A nanobody against a bacterial endonuclease

One leucine, on a helix near the end of a bacterial endonuclease, lay at the center of this site, with glutamates along the same helical stretch and a strand alongside. The binder was a nanobody, numbered here sequentially along its chain rather than by an antibody scheme. All structures and effects on binding were computed, not measured, with each outcome reflecting how a model judged the predicted interface.

Target: MNKKFIQLAKDRNLLYRGGFLPYNPTLLEHARNLRKHATPEERKLWKFLKSLPIRVLRQRPIDHYIVDFYIPAQNTVIEIDGGQHFSEVGKQMDSTRTKTLELYDLKVLRYTNLEIISEFDAVCKLLYSEFALDR

Starting nanobody: QVQLVESGGGLVQPGGRLRLSCAASGFGFRLLNYQWYRQSPGTERELVAAIRGLGGRTDYGDSVKGRFTISRDNAKTTVYLEMNSLKPEDTATYYCSASQQTLEYWGRGTQVTVSS

Here is the predicted structure of the unmutated complex.
């Protein structure tokens, strides 16, 4: 059990137990619903990610957020941004989300829907390199 | 893999112009972010110009803004730095770099010398 995460869980009212990062357990039902109603871009990326020789989790609660993809062995989160963040409130929430996730020593990779749609082969090759699977 | 090769450096008089080229090979040319950096002996490497994202947003260091222009040619997979009104202070080794998320790729650099 990581001492920093124990304190974060206490301060932020989160469940922390072996094998998981601290999370809000009330998000579990919403996470299940998000898995059932994945966007086309999420489905496309998921198909690639599940083919890799690494464990990837979809729609995983971490802290008070549900992340699109979580790779425990790489301490990595992947987020697909829909491009709907035209307001300053939306940009502030994204910055706060990233800063919060980084408290858990997570690397946050972000791709837009356009990148998934128009440059998917490149996205896959770059992710393969990010995970050190080309070495 | 992604590789970057710079060219176009040389000796030029003050007020002159040069165009640097960065030929990229591999994959992901349109997805990668590209930067030109420069470094003189005894100084830290400084960002000169960047072209980022699918939209090709550009940014410039204050000392070169208005004089230098970064651009790219998707068909040739090449990034350019047009340098005008060159000054002795622009003398440096110029490096092309590419990045995506945490990945970085670097060229070997090309020397630019601005001298009378």
């Amino acid at each position: 059990m990581n001492k920093k995460f124990i304190q974060l869980a206490k301060d932020r009212n989160l469940l922390y137990r072996g094998g998981f990062l601290p999370y809000n357990p009330t998000l579990l039902e919403h996470a299940r619903n998000l898995r059932k109603h994945a966007t086309p871009e999420e489905r496309k990326l998921w198909k690639f990610l599940k083919s890799l020789p690494i464990r990837v989790l979809r729609q995983r609660p971490i802290d008070h957020y549900i992340v699109d993809f979580y790779i425990p062995a790489q301490n990595t989160v992947i987020e697909i941004d829909g491009g709907q963040h035209f307001s300053e409130v939306g940009k502030q929430m994204d910055s706060t989300r990233t800063k919060t996730l980084e408290l858990y020593d997570l690397k946050v990779l972000r791709y837009t829907n356009l990148e998934i749609i128009s440059e998917f082969d490149a996205v896959c090759k770059l992710l393969y390199s990010e995970f050190a699977l080309d070495r | 893999q992604v590789q970057l090769v710079e060219s176009g450096g040389g000796l030029v008089q003050p007020g002159g112009r040069l165009r640097l080229s960065c030929a990229a090979s591999g994959f992901g040319f349109r997805l990668l972010n590209y930067q030109w950096y420069r470094q003189s002996p005894g100084t830290e490497r400084e960002l000169v110009a960047a072209i980022r994202g699918l939209g090709g947003r550009t940014d410039y260091g204050d000392s070169v803004k208005g004089r230098f222009t970064i651009s790219r040619d998707n068909a040739k997979t090449t990034v350019y730095l047009e340098m005008n009104s060159l000054k002795p202070e622009d003398t440096a080794t110029y490096y092309c770099s590419a990045s995506q998320q945490t990945l970085e790729y670097w060229g070997r650099g090309t020397q630019v010398t601005v001298s009378s």

That leucine was the target's Leu126. The nanobody's CDR1 and CDR3 loops met around it, while CDR2 lay against the target's Leu114, Glu115 and Glu119. Every substitution was made in the nanobody, on the running best.

Step 1. L31Q replaced a CDR1 leucine that rested on the target's Glu115, Ala122, Val123 and Leu126. Predicted binding was far weaker, and the complex could not be modelled with confidence. A polar amide probably suited this largely hydrophobic patch poorly.

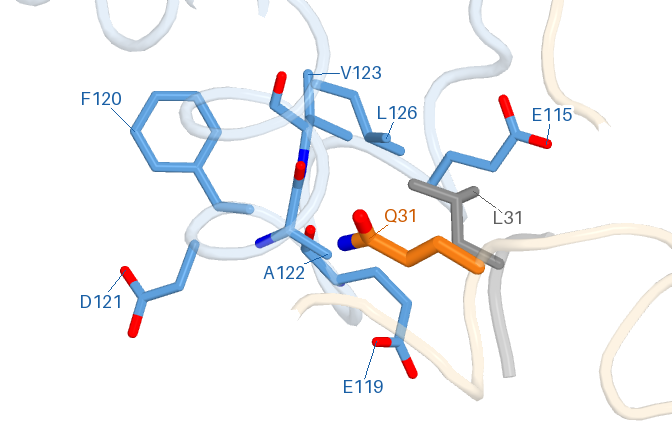
L31Q laid onto the earlier pose near target Ala122, Val123 and Leu126, with the old side chain gray, the new one orange and target residues blue. Throughout, dashed lines are the polar contacts of just the one model drawn; some don't hold up in repeat predictions, and the text doesn't count them.

Step 2. L32W/Y105L changed CDR1's Leu32, which touched the target's Leu126, and CDR3's Tyr105, which grazed target Leu126 and Ser129. The pair scored far below the running best and gave no reliable pose. Tryptophan may have been too bulky, but either change could have been responsible.

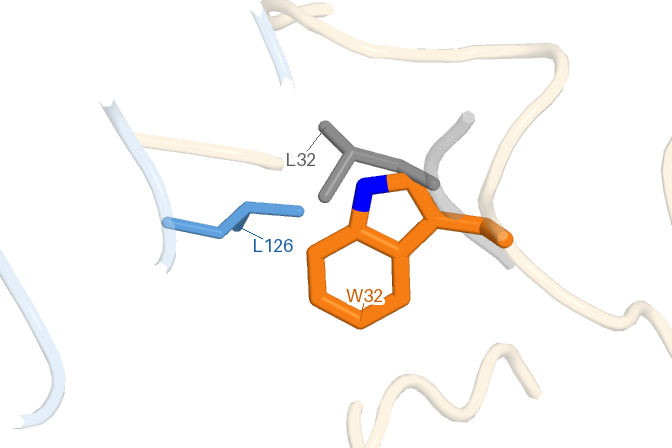
L32W beside target Leu126.

Step 3. R30Q/L103P altered CDR1's Arg30, salt-bridged to the target's Glu119, and CDR3's Leu103, which lay against target Leu126, Ser129 and Glu130. This was predicted to impair binding severely, leaving the placement uncertain. Glutamine removed a charge and proline restricted the backbone, and their effects could not be separated.

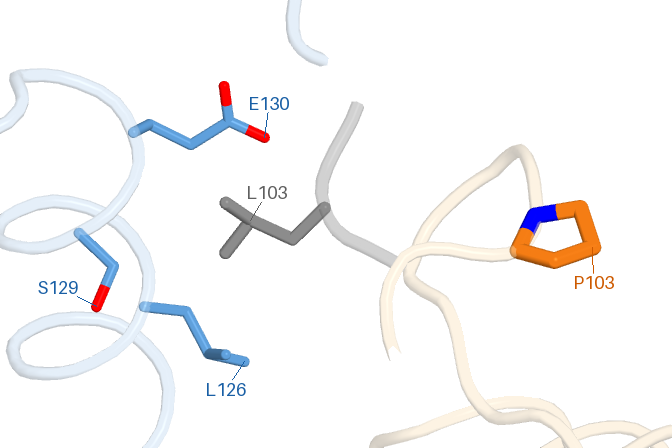
L103P laid onto the earlier pose near target Leu126, Ser129 and Glu130.

Step 4. Q100I exchanged a CDR3 glutamine that leaned on the target's Leu126. The variant ranked far worse. Isoleucine still reached that leucine, but the nanobody's Leu32 no longer did. Branching close to the backbone may have disturbed how the loops fitted together.

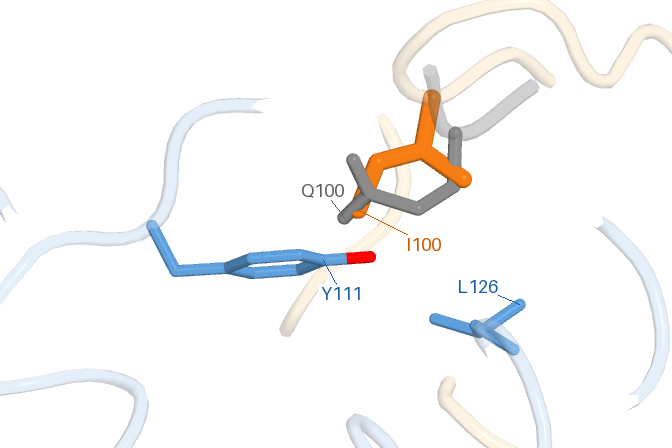
Q100I with target Tyr111 and Leu126.

Step 5. L103I/Y105L changed the two CDR3 residues beside the target's Leu126 and Ser129, of which Leu103 also reached target Glu130. The result was expected to be a much weaker binder, with no trustworthy pose. Tyr105 had now been replaced twice, but never alone, so its importance remained open.

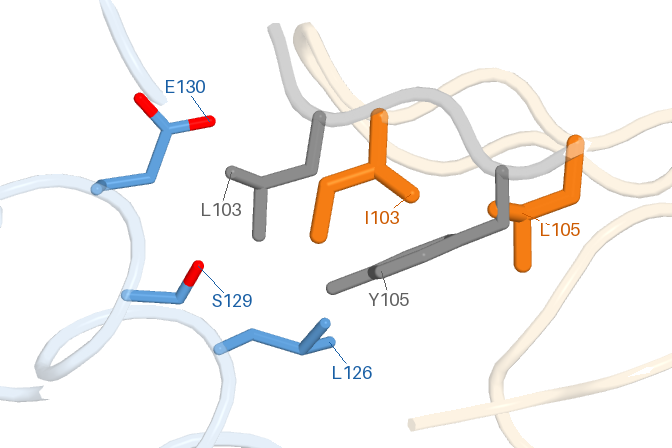
L103I/Y105L near target Leu126, Ser129 and Glu130.

Step 6. L103V, on its own, shortened the side chain lying on the target's Leu126, Ser129 and Glu130. Predicted binding fell sharply. Valine kept Leu126 and Glu130 but missed Ser129. The nanobody's Phe27 gained target Ala122, while its Gln101 lost target Tyr111 and its Thr102 lost target Lys107. Leucine's reach apparently helped seat the whole CDR3 loop.

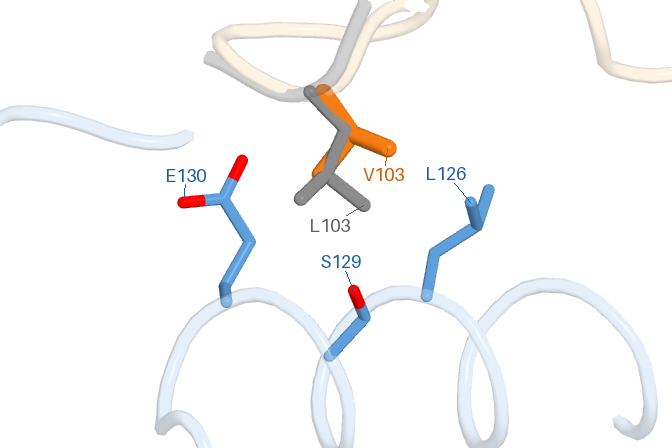
L103V against target Leu126, Ser129 and Glu130.

Step 7. T102R/L103M changed Leu103 along with its neighbor Thr102, which touched the target's Lys107 and hydrogen-bonded to target Glu130 through backbone and side chain. The pair ranked far worse, and no dependable complex emerged. Arginine might complement a glutamate, but it could have disrupted threonine's close fit. Methionine's share was unknown.

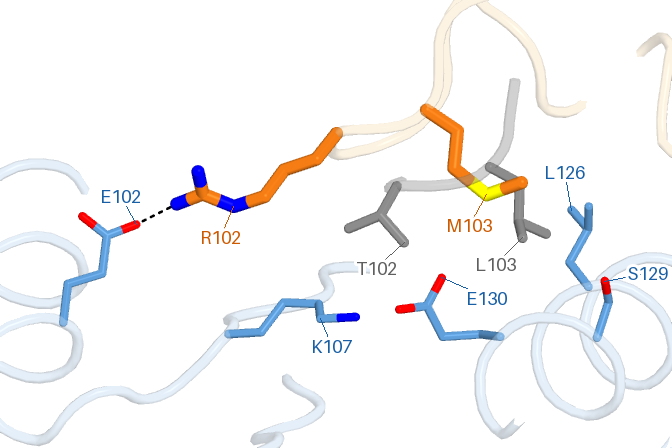
T102R/L103M near target Lys107, Leu126, Ser129 and Glu130.

Step 8. F27Y added a hydroxyl to the CDR1 ring resting on the target's Lys125 and Leu126. Predicted binding was essentially unchanged, and the starting design remained the running best. Tyrosine kept both contacts and added a hydrogen bond to target Ser129, which perhaps only repaid the cost of displacing water.

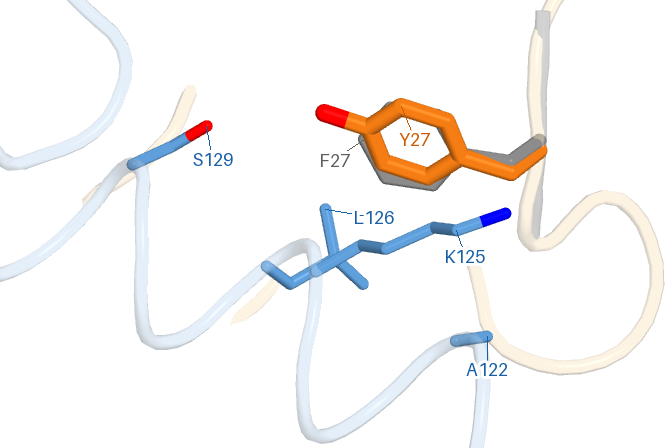
F27Y with target Ala122, Lys125, Leu126 and Ser129.

Step 9. Q100N/Y105P shortened the glutamine on the target's Leu126 and put proline in place of the tyrosine that brushed target Leu126 and Ser129. The design scored far below the running best and could not be placed confidently. Lost reach or a constrained CDR3 backbone could each have explained this.

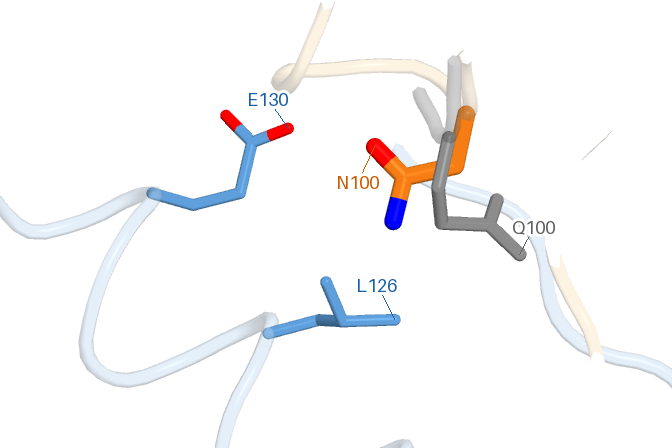
Q100N laid onto the earlier pose near target Leu126 and Glu130.

Step 10. L103F put an aromatic ring where leucine met the target's Leu126, Ser129 and Glu130. It was predicted to impair binding greatly, and the pose became unreliable. Taken with valine, this suggested that the position needed leucine's particular size and shape, beyond simple hydrophobicity.

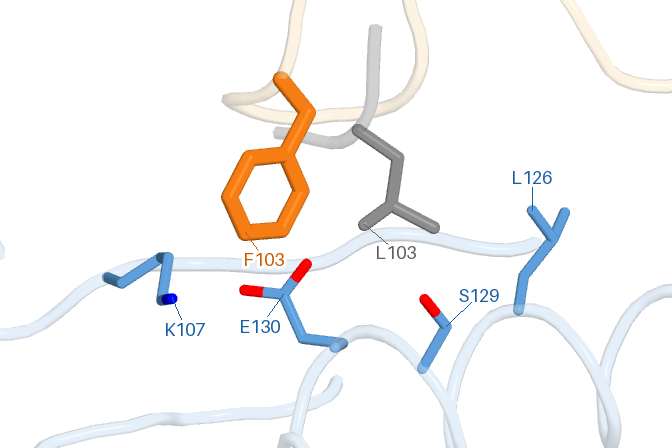
L103F near target Lys107, Leu126, Ser129 and Glu130.

Step 11. Q101E/L103M changed Leu103 together with Gln101, which lay on the target's Leu109 and Tyr111 and hydrogen-bonded to the backbone of target Arg110. Predicted binding was much weaker, with no convincing pose. Glutamate lacks glutamine's side-chain hydrogen-bond donor, a plausible cost, although methionine could also have been responsible.

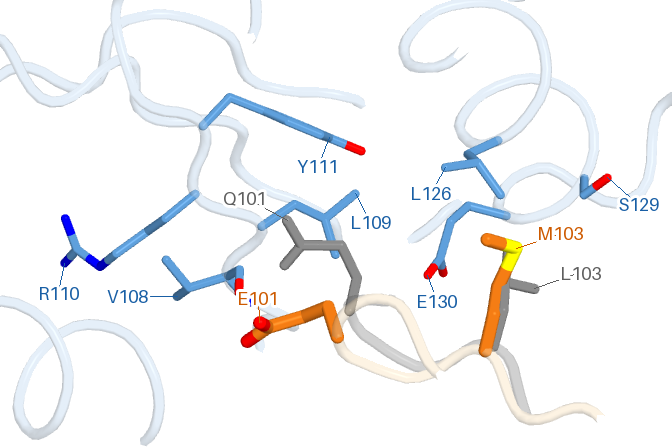
Q101E/L103M laid onto the earlier pose near target Leu109, Arg110, Tyr111 and Leu126.

Step 12. Q100K/Q101H replaced both CDR3 glutamines, the first on the target's Leu126 and the second along the target strand at Leu109, Arg110 and Tyr111. The pair was predicted to improve binding and became the running best. Lys100 kept Leu126, added Tyr111 and formed a salt bridge with target Glu115. His101 retained the strand contacts and backbone hydrogen bond, and also packed against Arg110. Lysine's long, positively tipped chain seemed well matched to hydrophobic residues beside an acid, but neither substitution could take sole credit.

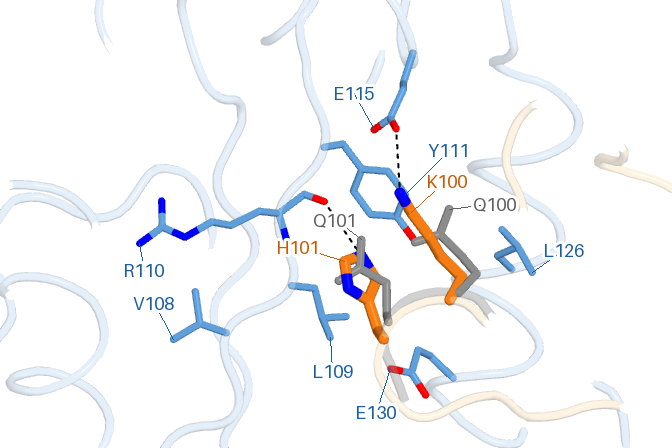
Q100K/Q101H with target Leu109, Arg110, Tyr111, Glu115 and Leu126.

Step 13. H101N replaced the histidine that lay along the target's Leu109, Arg110 and Tyr111 and bonded to the Arg110 backbone. It scored above the running best and was carried forward with Lys100. Asparagine kept Leu109 and the hydrogen bond but gave up packing on Arg110 and Tyr111. The contacts alone did not explain the gain, though a compact side chain may have made that bond with less strain.

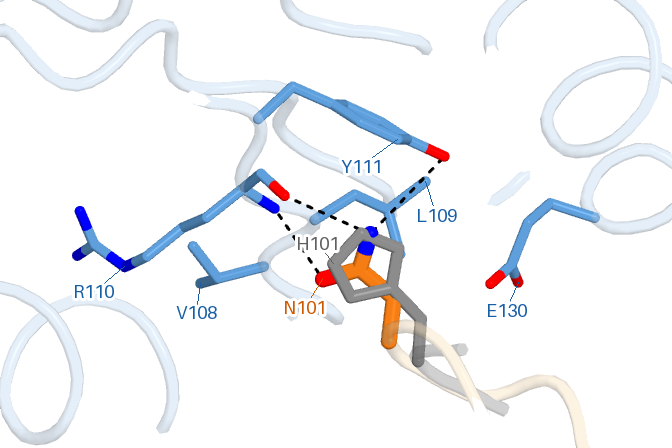
H101N beside target Leu109, Arg110 and Tyr111.

Step 14. N101Q lengthened the amide that touched the target's Leu109 and bonded to the backbone of target Arg110, restoring the original residue. The variant ranked worse, so asparagine stayed. Glutamine kept both interactions and added packing on Arg110, but the nanobody's Thr102 lost its packing on target Glu130. The extra methylene may have nudged the loop out of position.

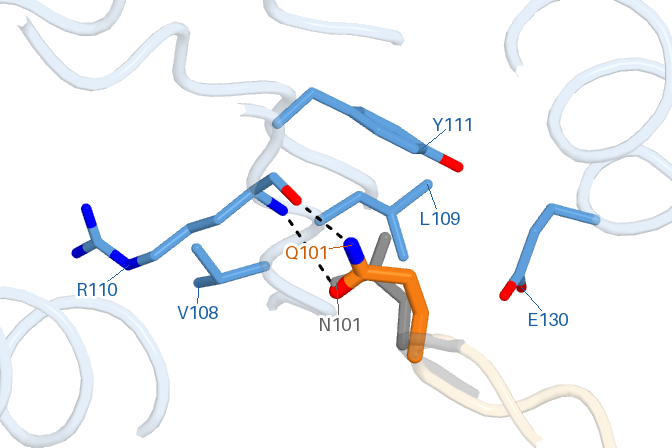
N101Q with target Leu109, Arg110, Tyr111 and Glu130.

Step 15. L54Y/T102V changed the CDR2 leucine on the target's Leu114, Glu115 and Glu119, and the threonine hydrogen-bonded to target Glu130. This was expected to be a far weaker binder. Tyr54 kept leucine's contacts and added a hydrogen bond to Glu119. Val102 touched target Lys107 but lost the bonds to Glu130, and the nanobody's Leu103 came away from target Ser129 and Glu130. The missing threonine hydroxyl was the likelier cause, though it was not tested alone.

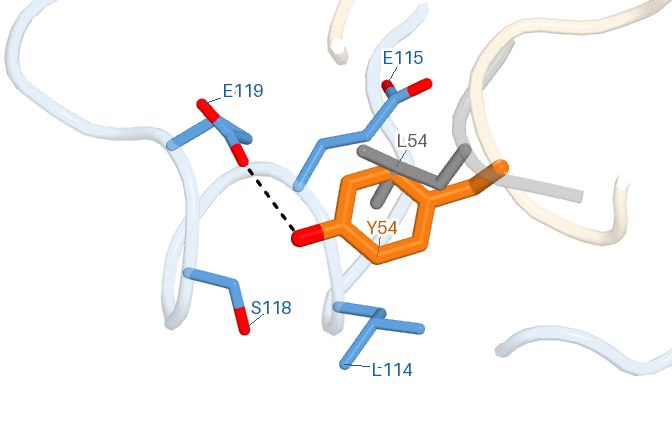
L54Y against target Leu114, Glu115, Ser118 and Glu119.

The best design overall came from step 13 and differed from the start by Q100K/Q101N. Its predicted binding was far stronger than the starting nanobody's, and its interface was modelled with confidence.

Final nanobody: QVQLVESGGGLVQPGGRLRLSCAASGFGFRLLNYQWYRQSPGTERELVAAIRGLGGRTDYGDSVKGRFTISRDNAKTTVYLEMNSLKPEDTATYYCSASKNTLEYWGRGTQVTVSS

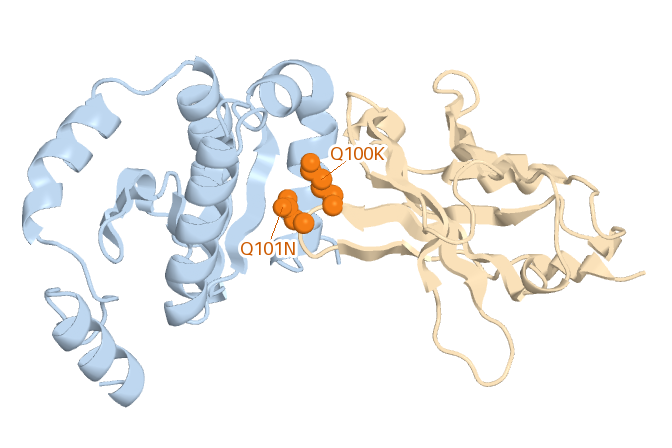
The final complex, with the target pale blue, the nanobody pale orange and the Q100K/Q101N side chains as orange spheres.

So what did this target want? The predictions favored hydrophobic cover around its Leu126, from leucines at nanobody positions 31, 32 and 103 and either phenylalanine or tyrosine at 27. Along the target strand, they favored a compact hydrogen-bonding residue at nanobody position 101, with asparagine ahead of histidine and glutamine. The best design also met the target's glutamates with Lys100 at Glu115, Arg30 and Leu54 at Glu119, and Thr102 at Glu130, although their individual contributions were not established.

The clearest things to avoid in the nanobody were glutamine at 31, isoleucine at 100, and valine or phenylalanine at 103. Added contacts did not by themselves improve predicted binding, and the models appeared to favor side chains that left the neighboring CDR3 residues seated.